The binder covers a mostly helical surface of a bacterial DUF4160 domain-containing protein, along with neighboring strand and loop residues. Leucines provide hydrophobic footholds, and a run of acidic side chains lies between basic ones.

Target sequence: MSPTVLRLGAYRFFFYSREESKPHVHVEEGNNTAKFWIEPVELAESHGFTTRKLHKIEQLVEDNVDLILKEWRGFHA

Starting antibody Fv: VH: EVQLVQSGAEVKKPGSSVKVSCKASGGINFSYSISWVRQAPGQGLEWMGGINLALDMANYAQKFQGRVTITADESTSTAYMELSSLRSEDTAVYYCARKRQRRLDGDVSWGQGTLVTVSS VL: NFMLTQPHSVSESPGKTVTISCTRSSGDIEGFSVYWYQQRPGSAPTTVIYRYDKRPSGVPDRFSGSIDSSSNSASLTISGLKTEDEADYYCQSREVNPYYPVFGGGTKLTVL

Predicted complex (target, then binder):
Amino acid sequence: MSPTVLRLGAYRFFFYSREESKPHVHVEEGNNTAKFWIEPVELAESHGFTTRKLHKIEQLVEDNVDLILKEWRGFHA
Amino acid sequence: EVQLVQSGAEVKKPGSSVKVSCKASGGINFSYSISWVRQAPGQGLEWMGGINLALDMANYAQKFQGRVTITADESTSTAYMELSSLRSEDTAVYYCARKRQRRLDGDVSWGQGTLVTVSS
Amino acid sequence: NFMLTQPHSVSESPGKTVTISCTRSSGDIEGFSVYWYQQRPGSAPTTVIYRYDKRPSGVPDRFSGSIDSSSNSASLTISGLKTEDEADYYCQSREVNPYYPVFGGGTKLTVL
Repeated sequence: MSPTVLRLGAYRFFFYSREESKPHVHVEEGNNTAKFWIEPVELAESHGFTTRKLHKIEQLVEDNVDLILKEWRGFHA
Repeated sequence: EVQLVQSGAEVKKPGSSVKVSCKASGGINFSYSISWVRQAPGQGLEWMGGINLALDMANYAQKFQGRVTITADESTSTAYMELSSLRSEDTAVYYCARKRQRRLDGDVSWGQGTLVTVSS
Repeated sequence: NFMLTQPHSVSESPGKTVTISCTRSSGDIEGFSVYWYQQRPGSAPTTVIYRYDKRPSGVPDRFSGSIDSSSNSASLTISGLKTEDEADYYCQSREVNPYYPVFGGGTKLTVL
């Protein structure tokens, strides 16, 4: 069960697990997936996305980092 | 350092359309979003719509849905806003604004504004 | 949709400190970046605060931003008030799903 943090276009941003203490977010578009650290924003893992899409996704994470951190703290409270 | 230069003032008749341009000296690409904001005489700022180049999506305020079209041409570093079916209450200064989608320098740059006057 | 409520006007003497509030009607102020714009008469707006409390290059450090989650509000504080600070000030925040930025109604600052 993976709660959605936000949706932007075809991208779904979500938290996968409550077990990891370092803030991060997962993103999916169809069968493509990635994981980004938040403090600082940095790609951790990727499957299926092109480099250009990963750069675009990084910009979207950067633009929404305050919301993601707020939801992360609520999810791991 | 970033300059947003908009097209000149226009006088339009009711029922016509206007297309305002906004050229960004720092470019227009997926690192940016472009918003269009208007200000009627003596009034506050009102968001009309924008384009997010990382998503390749335009969004419009409900009030303007169906009358406004926002586009961007990366090769000329120019964004456009077209407002159709003009009425006298559309008389306003129209601004473009460019936001870089980066946490540490997400500052917003504004164009100089374009006065559009709608009168018979 | 949500609203941002600002006082219509504030005034204060040169050298003093003024605070302009911006209260969000629904959704949490935290998580939805707040921007502050200054607009002098006849001019385009300029950004004085981005992402709650950050100053663009060239904005004096006497401008500061803050939030208060308990009152669901943001504030712009201008210390050491100068006559050139006389302007209209707008806050802006947003929803992100869908993306929908909203401006406050604006506050006219008079420096007496």

All structures and effects on binding described here are computed, and none is measured in a laboratory. Numbering is sequential along each chain, without an antibody numbering scheme. Binder residues are marked VH or VL, and unmarked residues belong to the target. Each mutant is built on, and compared with, the best design so far, called the template.

VH S31H/N52V alters two residues, in CDR-H1 and CDR-H2, that only graze Gln59 and Leu60, respectively. Predicted binding deteriorates sharply versus the starting template. The mutant cannot be placed reliably on the target, and such light original contacts do not explain the loss.

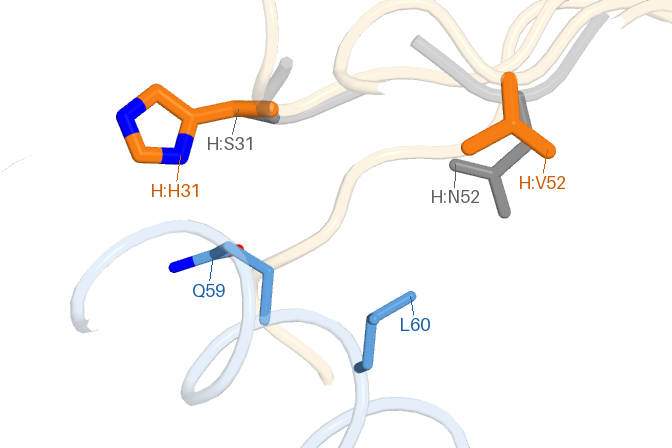
VH S31H/N52V is overlaid on the template's pose near Gln59 and Leu60, with old side chains gray, new ones orange and target residues blue. Dashes in these pictures mark polar contacts in a single prediction; only those that persist from model to model count as bonds in the text.

VH F30T/VL V96A replaces a CDR-H1 ring lying against His55, Lys56 and Gln59, and a CDR-L3 valine touching Leu67. Should these substitutions be made, recognition is expected to deteriorate greatly. No dependable pose emerges. Both remove nonpolar surface, so either could be responsible.

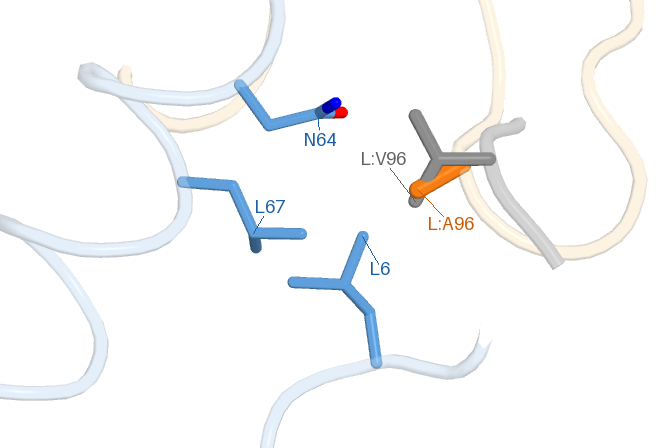
VL V96A is shown with Leu6, Asn64 and Leu67.

VL G31M adds a side chain to a CDR-L1 glycine whose backbone hydrogen-bonds to that of Leu67. Relative to the template, it makes the Fv a poorer predicted binder. Its placement is uncertain, but where two backbones approach so closely, methionine may be hard to accommodate.

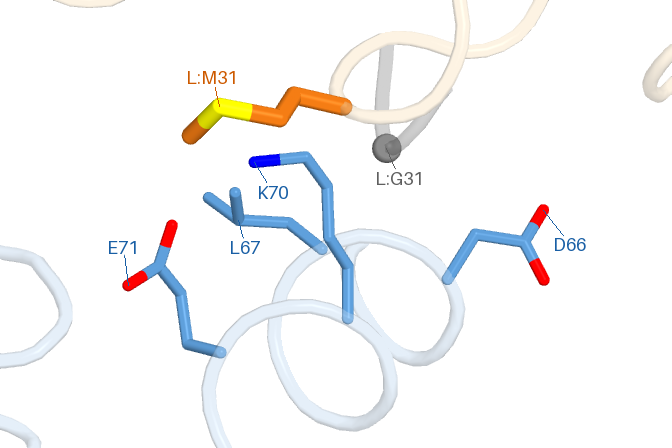
VL G31M is overlaid on the template's pose beside Asp66, Leu67, Lys70 and Glu71.

VH R103Y/VL R94K exchanges two arginines. The first, in CDR-H3, touches Val65 and hydrogen-bonds through its backbone to Glu62. The second, in CDR-L3, forms a salt bridge with Asp63 and hydrogen-bonds to Asn64 and the Asp63 backbone. Predicted binding improves greatly, and this mutant becomes the template. VH Tyr103 keeps the backbone bond, lies against Glu62, Val65 and Asp66, and hydrogen-bonds to Asp66, while VL Lys94 scarcely reaches Asp63. The ring's broader packing plausibly outweighs the lost polar contacts, although neither substitution is tested alone.

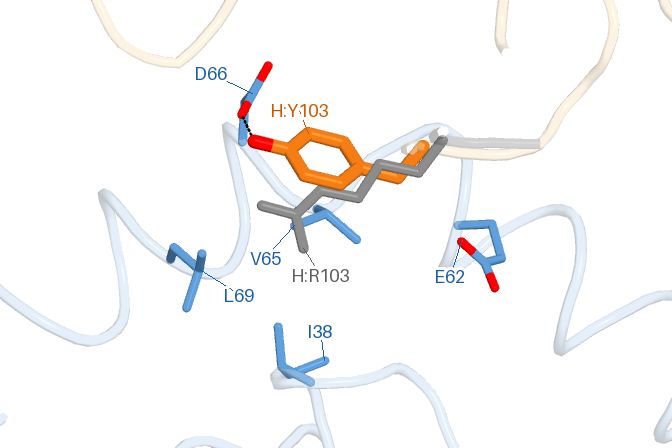
VH R103Y is shown among Ile38, Glu62, Val65, Asp66 and Leu69.

VL E30R/S33A reverses the charge of a glutamate that rests on Lys70 and pairs with Arg73, and removes a hydroxyl bonded to Asp66. With these CDR-L1 substitutions, recognition is expected to continue essentially unaltered, and the template stays. Both new residues make only glancing contact, and the salt bridge from VL Asp28 to Lys70 disappears. A new hydrogen bond from VL Asn97 to the Val5 backbone may compensate.

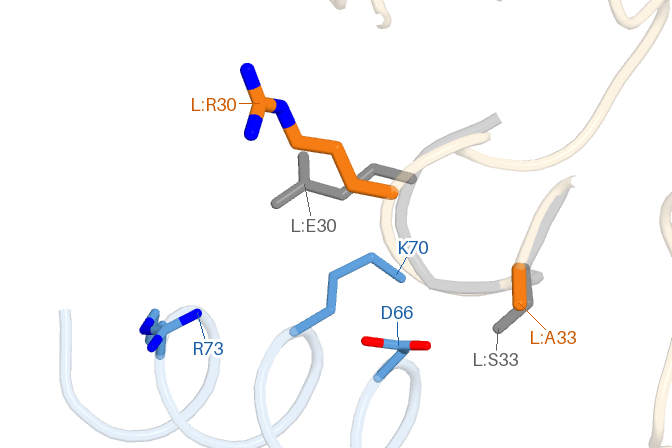
VL E30R/S33A is shown with Asp66, Lys70 and Arg73.

VH F30S/VL E30G removes the ring that now spans Arg52, His55, Lys56 and Gln59, together with the glutamate facing Lys70 and Arg73. The pair makes the Fv a far poorer predicted binder, with no reliable pose. Since the glutamate has already proved replaceable, suspicion falls on the missing ring, though glycine could also loosen CDR-L1.

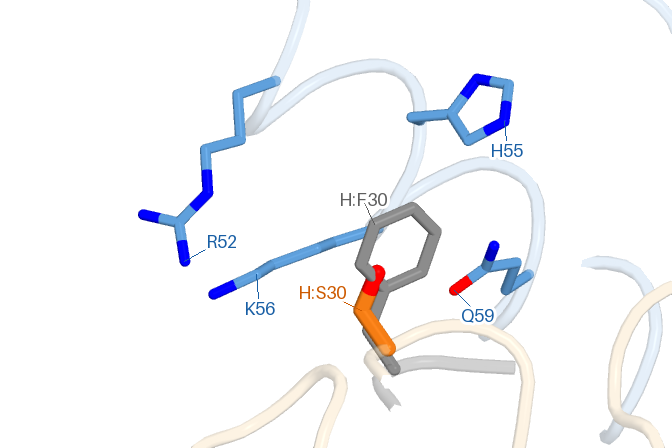
VH F30S is shown against Arg52, His55, Lys56 and Gln59.

VH R102S shortens a CDR-H3 arginine that merely brushes Glu62. Predicted binding improves, and the substitution is carried forward. The serine hydrogen-bonds to Glu62, while VH Tyr103 gains packing against Val41 and a hydrogen bond to its backbone. Some earlier bonds go, including those from VH Tyr103 and VL Ser33 to Asp66. A short hydroxyl side chain apparently lets the loop settle better than a long cation does, even beside an acid.

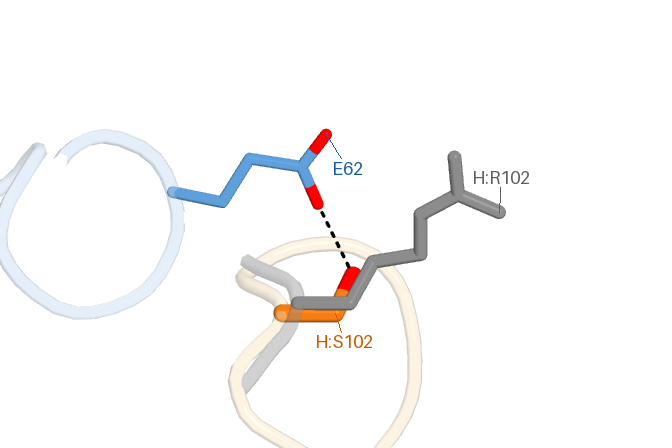
VH R102S is shown next to Glu62.

VL G31Y/F32M changes the glycine bonded to the Leu67 backbone and the adjacent phenylalanine resting on that leucine. Should both be replaced, recognition is predicted to deteriorate severely. The complex is too uncertain for contacts to be assigned. A distorted CDR-L1 and the loss of aromatic packing are both possible causes.

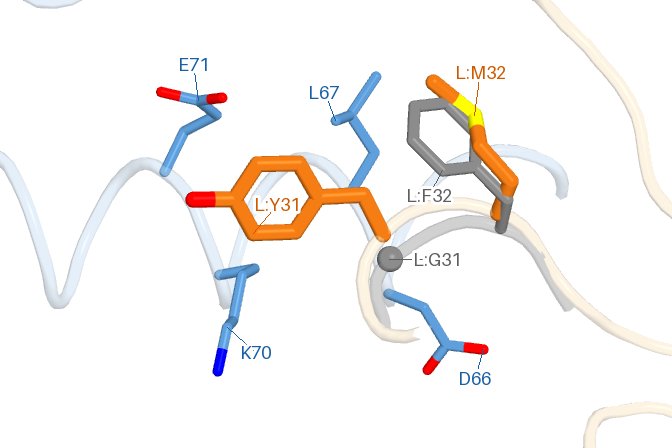
VL G31Y/F32M is shown with Asp66, Leu67, Lys70 and Glu71.

VH K99R/Q101L alters a CDR-H3 lysine paired with Asp63 and a glutamine lying against Gln59 and Asp63. Relative to the template, the mutant is a better predicted binder, and both substitutions are kept. The new residues have the same partners as the old. Arginine may engage the carboxylate more fully, and leucine may cover the aliphatic parts of these side chains at a lower desolvation cost, but their contributions cannot be separated.

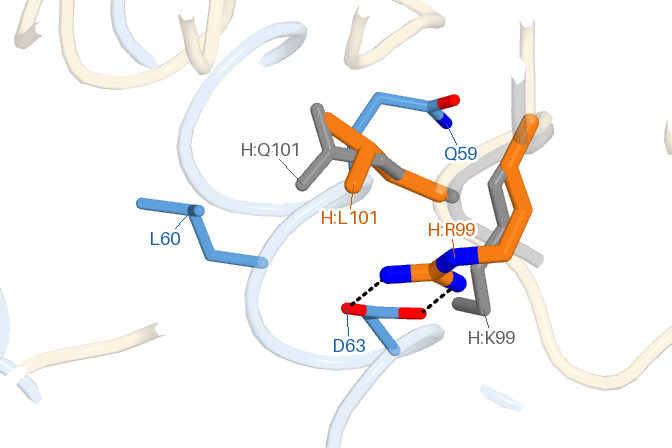
VH K99R/Q101L is shown with Gln59, Leu60 and Asp63.

VL E30D shortens the acid that touches Lys70 and pairs with Arg73. Computed binding holds about steady, so the template is retained. The aspartate still touches Lys70 and now forms its salt bridge there, suggesting that either basic neighbor serves.

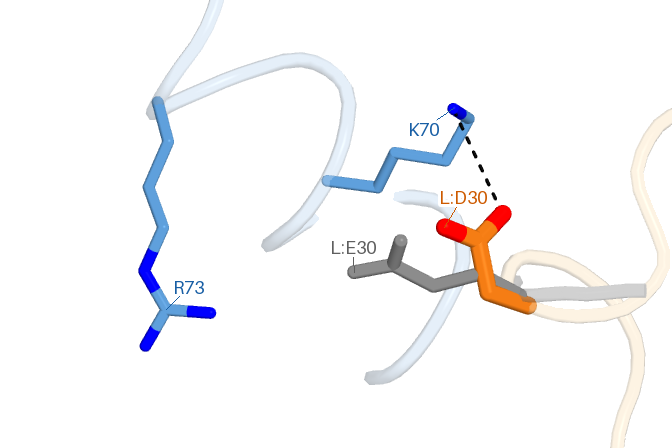
VL E30D is shown with Lys70 and Arg73.

VH R99Y/VL G31Y puts tyrosines in place of the arginine paired with Asp63 and the glycine bonded to Leu67. If both are introduced, recognition is expected to deteriorate greatly. VH Tyr99 finds no lasting contact. VL Tyr31 meets Leu67 and Lys70 and hydrogen-bonds to Glu71, but lacks the backbone bond. Its added contacts seem unable to repay the loss of that bond, the salt bridge, or both.

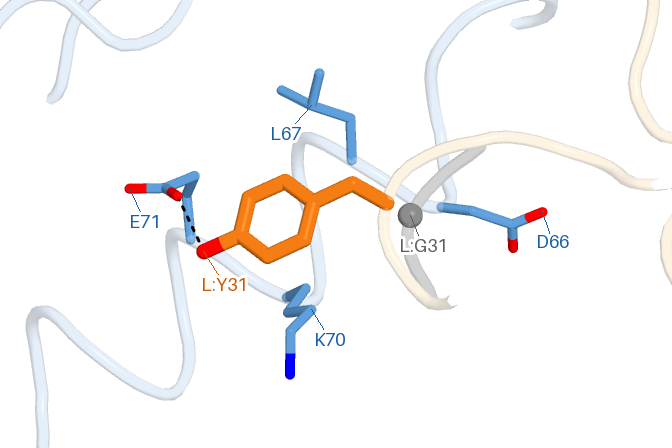
VL G31Y is shown among Asp66, Leu67, Lys70 and Glu71.

VH Y103F/VL Y52S removes the hydroxyl from the tyrosine bonded to the Val41 backbone, and takes a CDR-L2 ring off Asp66. This makes the Fv a poorer predicted binder than the template. VH Phe103 touches only Glu62, having left Val41 and Val65, and VL Ser52 has no stable partner. The hydroxyl may hold the CDR-H3 ring in place, though lost packing on Asp66 could matter too.

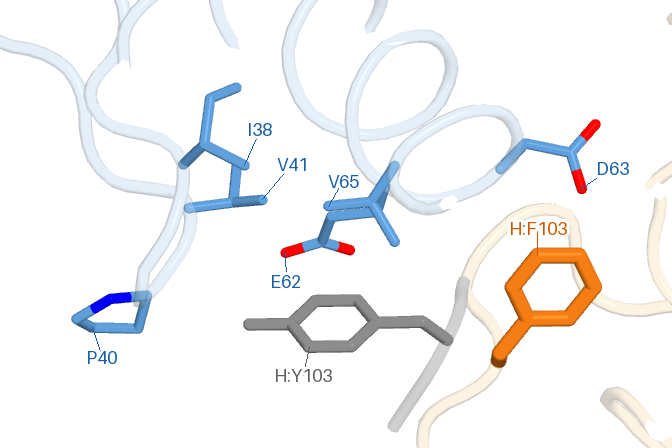
VH Y103F is shown with nearby residues including Val41, Glu62 and Val65.

VH R99Y/VL Y52K replaces the arginine at Asp63 and the ring at Asp66. Predicted binding holds roughly steady, and the template is unchanged. VH Tyr99 again lacks a stable contact, whereas VL Lys52 lies against Asp66 and forms a salt bridge with it. CDR-H3 also rearranges its contacts, with VH Tyr103 trading Val41 for Asp66. One ion pair on the acidic patch may be standing in for another.

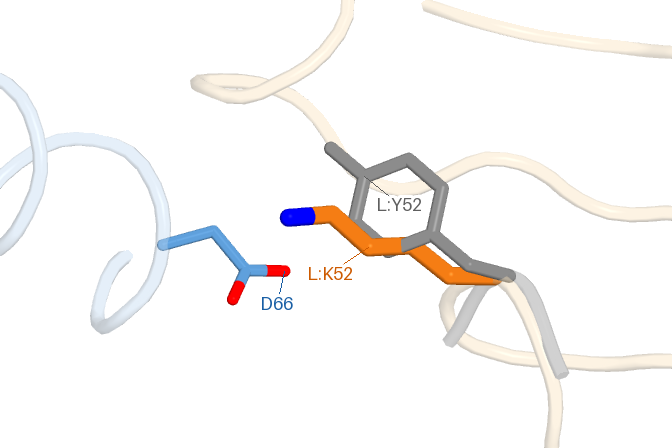
VL Y52K is shown beside Asp66.

VL Y52D/K94N changes the same ring on Asp66 and the lysine that grazes Asp63. Should this pair be made, modelled recognition deteriorates steeply, and no trustworthy pose is found. Adding an acid and removing a base opposite an acidic patch probably makes the electrostatics unfavorable.

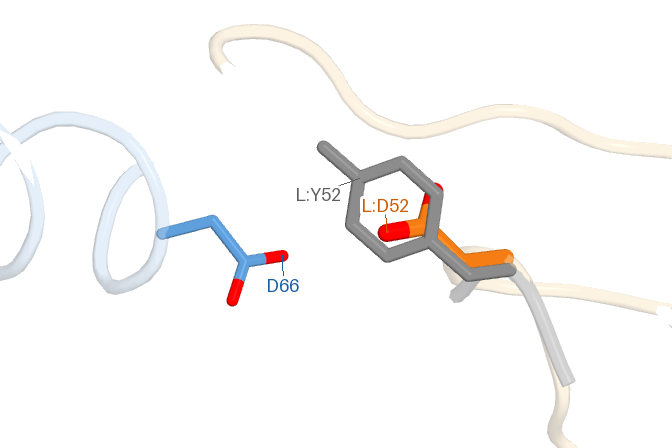
VL Y52D is overlaid on the template's pose beside Asp66.

VH L55V/VL E30L trims a CDR-H2 leucine nestled against Leu8, Tyr11 and Leu60, and replaces the glutamate at Lys70 and Arg73 with a nonpolar residue. Relative to the template, the mutant is a much poorer predicted binder. Both positions keep their packing partners, but the salt bridge to Arg73 is lost, as is that between VH Asp56 and Lys56. Valine may fill the hydrophobic patch less well, or leucine may suit the basic site badly.

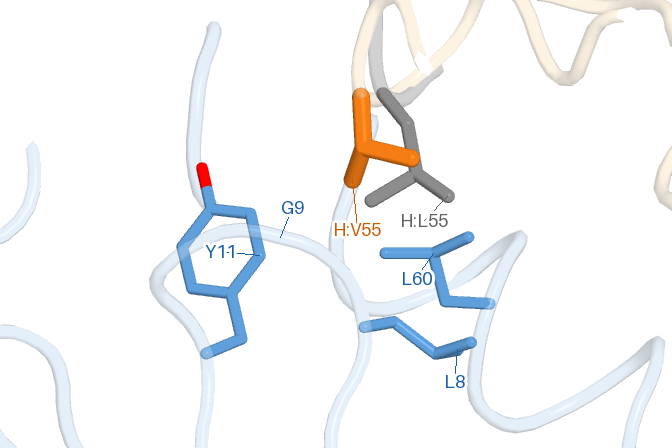
VH L55V is shown with Leu8, Gly9, Tyr11 and Leu60.

VL G31A adds a methyl group to the glycine bonded to the Leu67 backbone. Predicted binding deteriorates versus the template. Alanine keeps the bond and touches Leu67 and Lys70, yet the distant salt bridge from VH Asp56 to Lys56 is lost, along with the backbone bond from VH Tyr103 to Glu62. Even a small side chain here may shift the seating of the whole Fv.

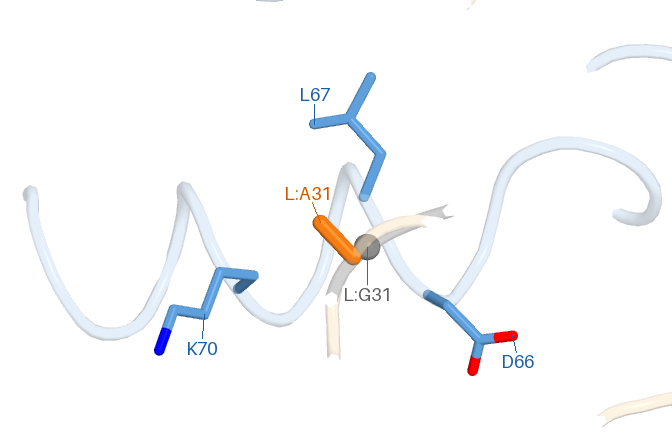
VL G31A is shown with Asp66, Leu67 and Lys70.

The best design overall carries VH K99R/Q101L/R102S/R103Y and VL R94K. It is predicted to bind far better than the starting Fv, and its interface is modelled with confidence.

Final sequence: VH: EVQLVQSGAEVKKPGSSVKVSCKASGGINFSYSISWVRQAPGQGLEWMGGINLALDMANYAQKFQGRVTITADESTSTAYMELSSLRSEDTAVYYCARRRLSYLDGDVSWGQGTLVTVSS VL: NFMLTQPHSVSESPGKTVTISCTRSSGDIEGFSVYWYQQRPGSAPTTVIYRYDKRPSGVPDRFSGSIDSSSNSASLTISGLKTEDEADYYCQSKEVNPYYPVFGGGTKLTVL

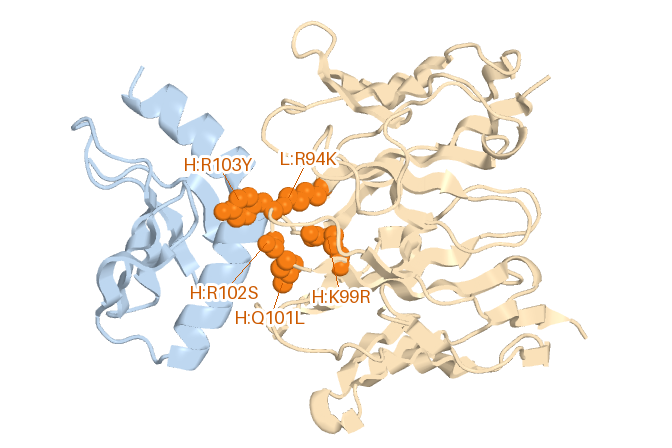
The final complex is shown with the target pale blue, the binder pale orange and the side chains that differ from the start as orange spheres.

The predictions favor a binder that meets the target's acidic center with close packing and hydrogen bonds as well as charge. In CDR-H3 this means a small hydroxyl side chain at VH 102 for Glu62, a tyrosine at VH 103 reaching Val41 and Val65, and arginine with leucine at VH 99 and 101 over Asp63. VL Arg51 pairs with Asp66, supported by tyrosine at VL 52, where lysine may also serve. On the flanks, the favored design keeps VH Phe30 along the helix, VH Leu55 in the hydrophobic patch, VH Asp56 at Lys56 and VL Phe32 on Leu67, although none of these is tested singly. VL 30 tolerates charged residues of either sign, whereas VL 31 is best left as glycine.

The predictions argue against any of the side chains tried at VL 31. On the less direct evidence of paired substitutions, they also discourage shrinking the hydrophobic residues on the flanks, removing the hydroxyl of VH Tyr103, and placing an acid opposite Asp66.